Student: The target is a bacterial protein-tyrosine-phosphatase: MAGTSDRPRHFLFVCGRNRWRSPTAEAIFAGRGGLLTMSAGLSPDAEVPIDADLVSWADRIFVMERSQLRKLKRQFGALLAERRVVSLDIPDRYRFMEPALVDQLERKMRPFLR

The starting antibody Fv is: VH: EVQLVQSGAEVKKPGESLKISCKGSGYTFYALSIGWVRQMPGKGLEWMGMINPNRGRSYYSEKFKVQVTISADKSISTAYLQWSSLKASDTAMYYCARQDKFLSNALKYWGQGTLVTVSS VL: DIVMTQTPLSLSVTPGQPASISCRSSQSLLDSQGVTYLHWYLQKPGQSPQLLIYEVSNRLSGVPDRFSGSGSGTDFTLKISRVEAEDVGVYYCMQKIYRRRTFGQGTKVEIK

Predicted starting complex, target first:
Amino acid sequence: MAGTSDRPRHFLFVCGRNRWRSPTAEAIFAGRGGLLTMSAGLSPDAEVPIDADLVSWADRIFVMERSQLRKLKRQFGALLAERRVVSLDIPDRYRFMEPALVDQLERKMRPFLR
Amino acid sequence: EVQLVQSGAEVKKPGESLKISCKGSGYTFYALSIGWVRQMPGKGLEWMGMINPNRGRSYYSEKFKVQVTISADKSISTAYLQWSSLKASDTAMYYCARQDKFLSNALKYWGQGTLVTVSS
Amino acid sequence: DIVMTQTPLSLSVTPGQPASISCRSSQSLLDSQGVTYLHWYLQKPGQSPQLLIYEVSNRLSGVPDRFSGSGSGTDFTLKISRVEAEDVGVYYCMQKIYRRRTFGQGTKVEIK
């Protein structure tokens, strides 16, 4: 039943350095169906390093690679017990907003945008 | 068209507080982070730090992390640079700038600058 | 922090002659995906800085083709093939390989 939550769903996109894949996802899905999106990176040198506040903010977390899923669970395991984390399996070979990257993200995110 | 408009020049005394602003307009959805650059009189450009307005969290260069506070109000597309207690050495021109992810986060958009003068 | 060192710090150039500015970084600016995070800015007298060249060699739209950038790893060069009066100002390189950003000291270009 819709009506138990009065706030938008929070989607967090995560990659390694937060330069290409996760910022692209954040940008193209922002505002769709009432979503709020953010992005972060697992590297300490990322543009926006992931932290416990971001993990707690998210309703769903989407990583780009399965190794990133394992790293995220290692770092934030207790916080992730209540969360669903999905790997999109998008390789690290795209620049920001590259058409092929956008196309892959659109296809893989379709089941979650309803 | 992206524009960054900064607040006007300030003349202050040591020990006073100050908050200057940078208002953004005309930007595309994915160009969100705003940074601050200091230029002391006759000197070069120094990166101070930045804020992601969506997250509300600020990141500072090591030199400036205890000297200033960077904040933002997303609802009015405005970033701030703030001192709790100004020193004469804070006399400088302060620019806000915005990176562009299509240009590998180069600083494409610059405000007009805010001159801060701190003197006894 | 990555230190960016520019040479020379000042140039006085006869109009129509070439100018060359060197920029060296204390660490490689090349990432694992082959991207080099070195950008060039010009600050004309009394103006805000403006971006000229991104990723070593890519001119922004509207930047004349007399400006060219080159280099790799830690060593970079900005060249102006024929200096004009409108090219006067201070030129800065800037690195942004990770989250840490730093500018070079600047190179002032003047007309003789």

Tutor: All structures and binding effects here are computed predictions, not measurements.

Student: With each chain numbered sequentially, H: and L: marking the heavy and light chains, and target residues unprefixed, what does H:R57K do?

Tutor: H:R57, in CDR-H2, forms salt bridges with D51 and D53. The mutant is predicted to bind more tightly and becomes the baseline. Lysine keeps only the D51 bridge, while H:N54 gains hydrogen bonds to E26 and the T37 backbone, and H:F29 leaves A27. The smaller side chain may let the loop settle more favorably.

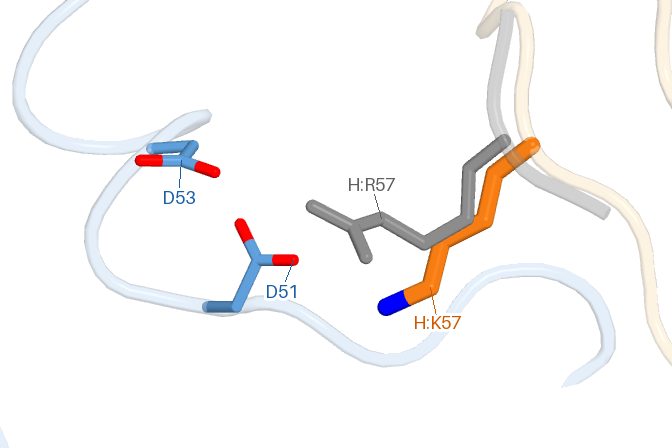
H:R57K beside D51 and D53, with the old side chain gray, the new one orange and target residues blue. Here and below, any dashes link polar atoms that lie close in one sampled model; the discussion ignores those that don't recur across predictions.

Student: What about H:F102Y with L:Y98R?

Tutor: H:F102, in CDR-H3, rests against F96 and M97, and L:Y98, in CDR-L3, against D45. The pair comes out far behind in the prediction. The model cannot place this mutant reliably, so no contacts explain the drop, and neither mutation can be singled out.

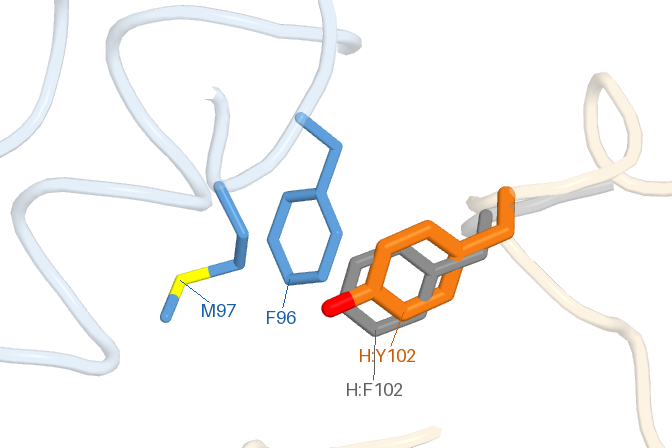
H:F102Y with the target's F96 and M97.

Student: And H:N105H together with L:Q33D?

Tutor: H:N105, in CDR-H3, only grazes E47, while L:Q33, in CDR-L1, hydrogen-bonds to R19 and D92. This mutant outperforms the baseline in silico, and both mutations carry forward. Histidine lies against R19 and W20, aspartate forms a salt bridge with R19 and a hydrogen bond to W20, and L:Y37 also reaches W20. Charge pairing, fuller packing or both could be responsible.

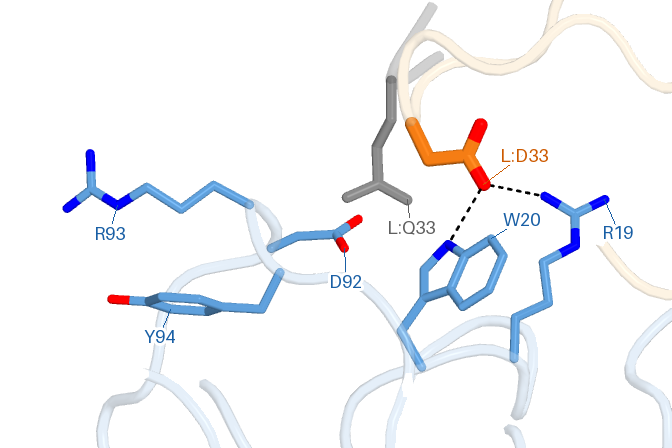
L:Q33D among R19, W20, D92, R93 and Y94.

Student: How do H:K57V and L:Y98D fare?

Tutor: H:K57 pairs with D51, and L:Y98 now contacts R17 and D45. The mutant is predicted to bind far more weakly, and no dependable bound structure emerges. Valine cannot form a salt bridge, and aspartate might repel D45, but their effects are not separated.

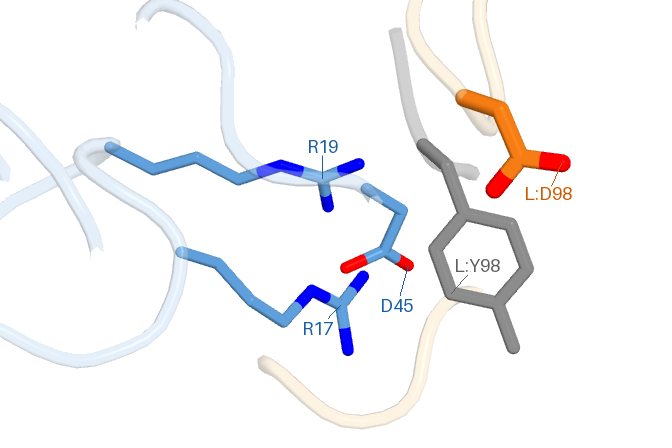
L:Y98D near R17, R19 and D45.

Student: What happens with L:R99Y?

Tutor: L:R99, in CDR-L3, hydrogen-bonds to the backbone of P44 and A46, makes a main-chain hydrogen bond with D45, and lies along E47 and P49. The mutation is predicted to be strongly deleterious. Its binding geometry is uncertain, but a rigid ring probably cannot reproduce arginine's reach and hydrogen bonding along this loop.

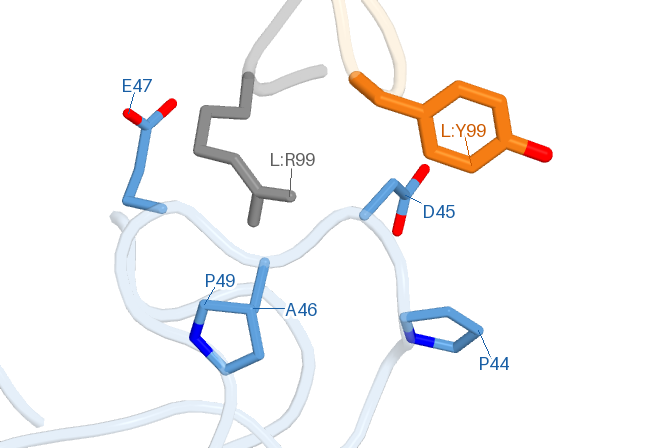
L:R99Y with P44, D45, A46, E47 and P49.

Student: And H:Y30I?

Tutor: H:Y30, in CDR-H1, touches A27 and F96. The mutant underperforms by a wide margin in silico. Isoleucine only brushes F96. Its branched, nonpolar shape may suit this loop poorly, though the contacts alone do not explain so large a drop.

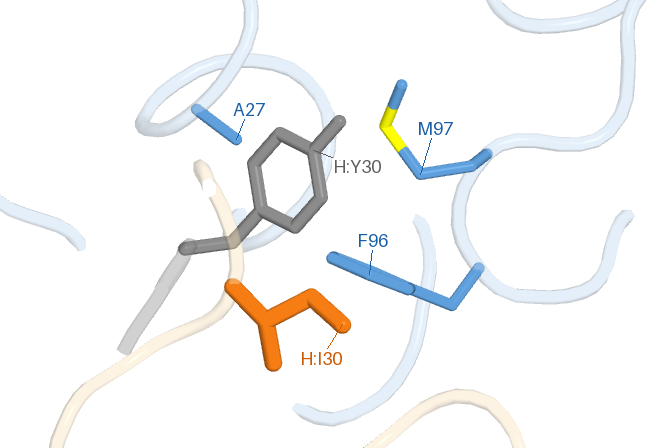
H:Y30I near A27, F96 and M97.

Student: What about H:Y30W combined with H:K101V?

Tutor: H:Y30 has those same contacts, and H:K101, in CDR-H3, lies against P23 and F96. The combination is predicted to bind much worse, without a trustworthy placement on the target. Tryptophan might be too bulky, or valine too short to fill lysine's space.

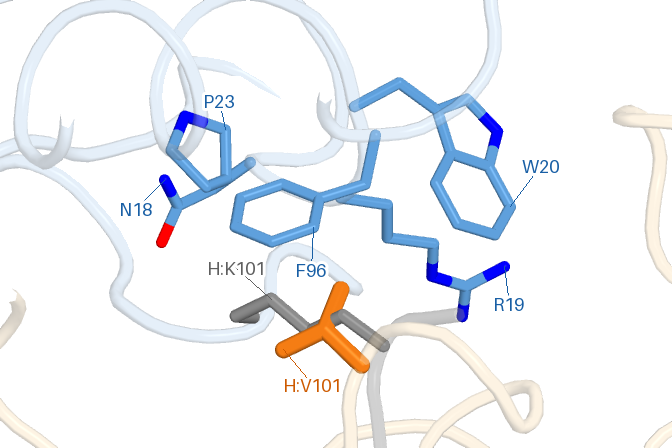
H:K101V among N18, R19, W20, P23 and F96.

Student: How does L:R99Q compare with the baseline?

Tutor: The arginine runs along the loop from P44 to P49. Glutamine comes out behind in the prediction. It hydrogen-bonds to the backbone of A46 and E47 but gives up P44, D45 and P49. The salt bridge from L:R101 to E47 and the L:Y37 contact with W20 also disappear. Together with the tyrosine result, this suggests that arginine's length and charge suit this acidic loop.

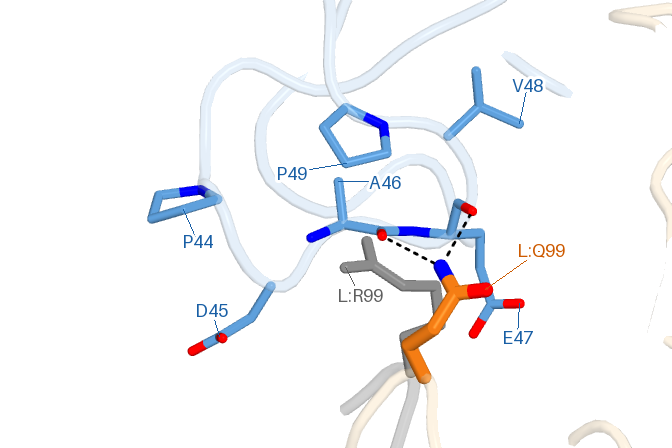
L:R99Q beside target residues P44 through P49.

Student: What do H:R55F and H:S104F do together?

Tutor: H:R55, in CDR-H2, bridges to D51 and leans on V48 and L54. H:S104, in CDR-H3, hydrogen-bonds to R95. The mutant is predicted to bind much more weakly. H:F55 meets M38, D53 and L54, and H:F104 meets W20. Elsewhere, H:N52 loses V48, H:N54 loses E26 and L:E55 loses R95. The new packing apparently fails to repay the lost polar bonds, though either ring could be the cause.

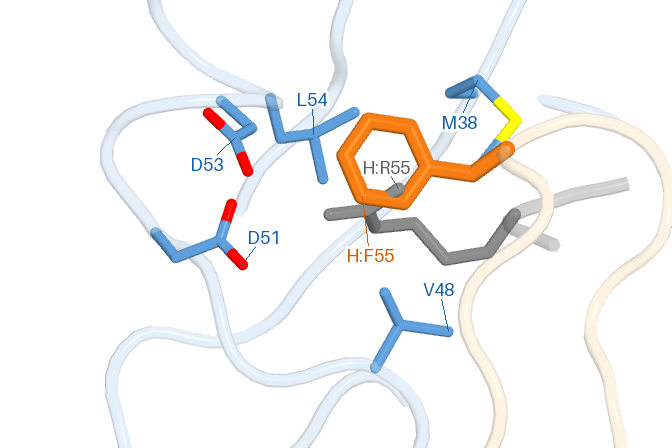
H:R55F among M38, V48, D51, D53 and L54.

Student: And H:K57Y with H:K101M?

Tutor: H:K57 pairs with D51, and H:K101 contacts P23 and F96. The change is predicted to be roughly neutral, so the baseline stays. Methionine keeps the same partners, suggesting that length matters more than charge there. Tyrosine trades the salt bridge for contact with V48 and P49. H:F29 gains A27 and F96, while H:Y59 and L:R99 lose P49 and L:R101 loses E47, so gains and losses may cancel.

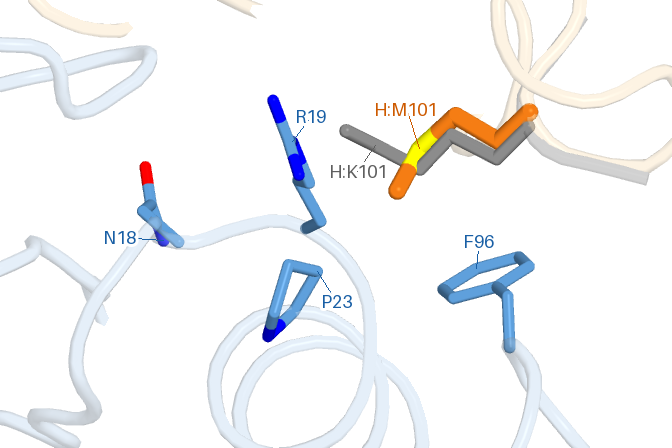
H:K101M with N18, R19, P23 and F96.

Student: What about H:Y30T with L:K96N?

Tutor: H:Y30 touches A27 and F96. L:K96, in CDR-L3, bridges to E47 but sits near the similarly positive R19. The mutant comes out ahead in the prediction and becomes the baseline. Threonine makes no lasting contact, and asparagine hardly reaches R19. H:H105 gains E47 and a hydrogen bond to the R19 backbone, although it and L:Y37 leave W20, and H:S104 releases R95. Relieving repulsion near R19 is a plausible reason, but neither mutation is tested alone. A ring at H:30 appears dispensable in this setting.

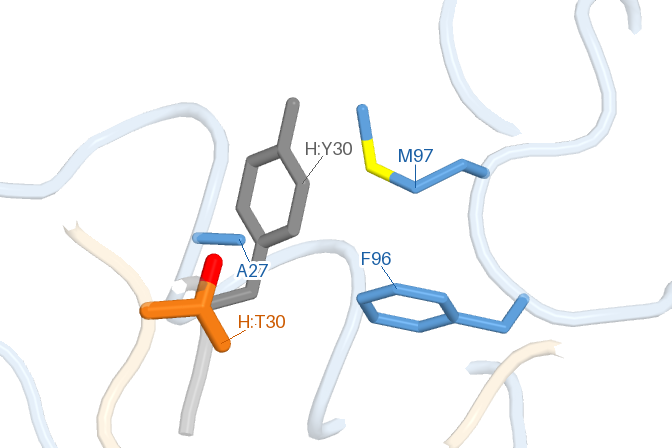
H:Y30T near A27, F96 and M97.

Student: How do H:L32N and H:R55P behave?

Tutor: H:L32, in CDR-H1, has no persistent target partner, while H:R55 contacts V48, L54 and D51. The mutant comes out about level in the prediction and is not kept. Asparagine also stays clear of the target, and proline nestles against M38, V48 and L54. H:H105 loses E47, but H:K57 gains a salt bridge with D53, perhaps offsetting the one arginine made.

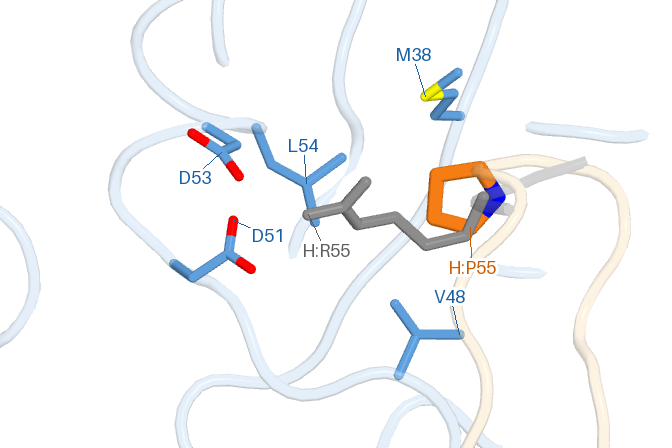
H:R55P among M38, V48, D51, D53 and L54.

Student: What does H:F102I do?

Tutor: The phenylalanine rests on F96 and M97. The mutant is predicted to bind about equally well, leaving the baseline unchanged. Isoleucine only skims F96, while H:H105 regains W20. Either that compensates, or the ring contributes less than its contacts suggest.

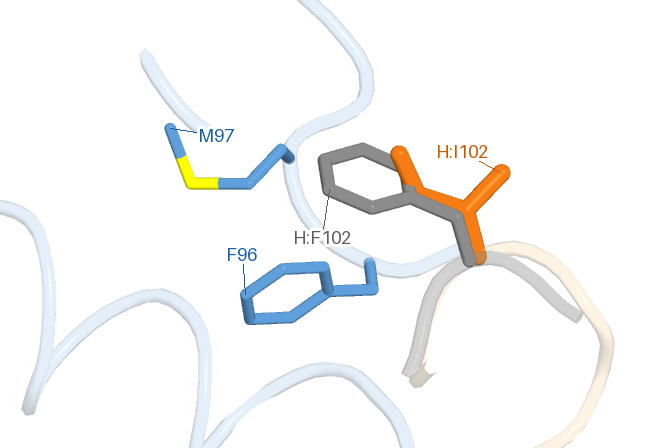
H:F102I beside F96 and M97.

Student: And L:D31W?

Tutor: L:D31, in CDR-L1, forms salt bridges with R17 and R19. The mutant underperforms in silico. Tryptophan lies against R17, but L:D33 and L:Y37 lose their polar bonds to R19, the positive L:R101 ends up near it, and H:N54 loses T37. New backbone hydrogen bonds from L:N96 to R19 and L:I97 to R17 seem insufficient to replace the charge pairing.

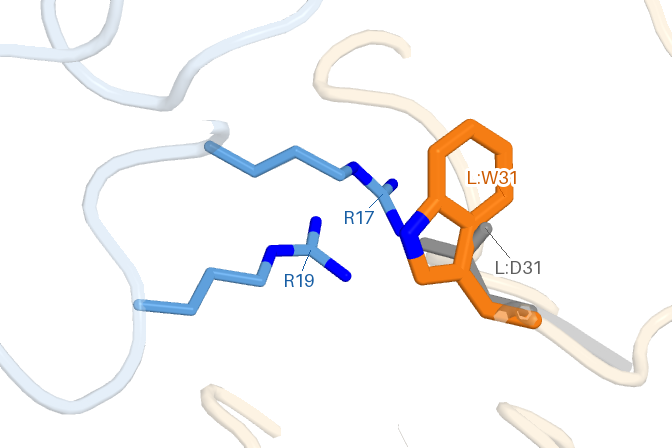
L:D31W beside R17 and R19.

Student: What about L:E55Y?

Tutor: L:E55, in CDR-L2, forms a salt bridge with R95. The mutant is predicted to bind far worse. Tyrosine contacts W20 and R95, but a neutral ring is probably a poor substitute for a carboxylate facing this arginine.

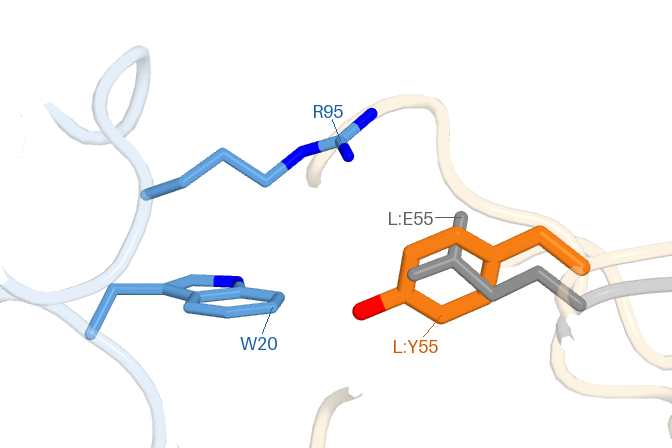
L:E55Y beside W20 and R95.

Student: Which design ranks highest overall?

Tutor: The one carrying H:Y30T, H:R57K, H:N105H, L:Q33D and L:K96N. Its interface is modeled with confidence, and it is predicted to bind far better than the start: VH: EVQLVQSGAEVKKPGESLKISCKGSGYTFTALSIGWVRQMPGKGLEWMGMINPNRGKSYYSEKFKVQVTISADKSISTAYLQWSSLKASDTAMYYCARQDKFLSHALKYWGQGTLVTVSS VL: DIVMTQTPLSLSVTPGQPASISCRSSQSLLDSDGVTYLHWYLQKPGQSPQLLIYEVSNRLSGVPDRFSGSGSGTDFTLKISRVEAEDVGVYYCMQNIYRRRTFGQGTKVEIK

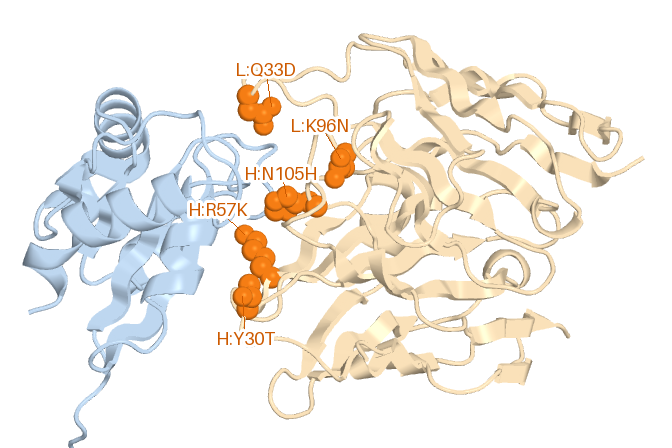
The final complex, with the target pale blue, the binder pale orange and side chains differing from the start as orange spheres.

Student: So what does this target want from a binder?

Tutor: The predictions favor acidic side chains facing its arginines: L:D31 at R17 and R19, and L:E55 at R95. They also favor L:D33, H:H105 and a neutral L:96 around R19, although that evidence comes from paired mutations. Along the acidic loop, they prefer arginine at L:99, with L:R101 pairing with E47, and lysine over arginine at H:57 beside D51.

There appears to be more latitude elsewhere. H:102 accepts isoleucine, and within pairs H:101 accepts the long, flexible methionine, H:57 tyrosine, H:55 proline and H:30 threonine. The predictions argue against isoleucine at H:30, replacing L:R99, and trading the light chain's salt bridges at L:31 or L:55 for aromatic bulk.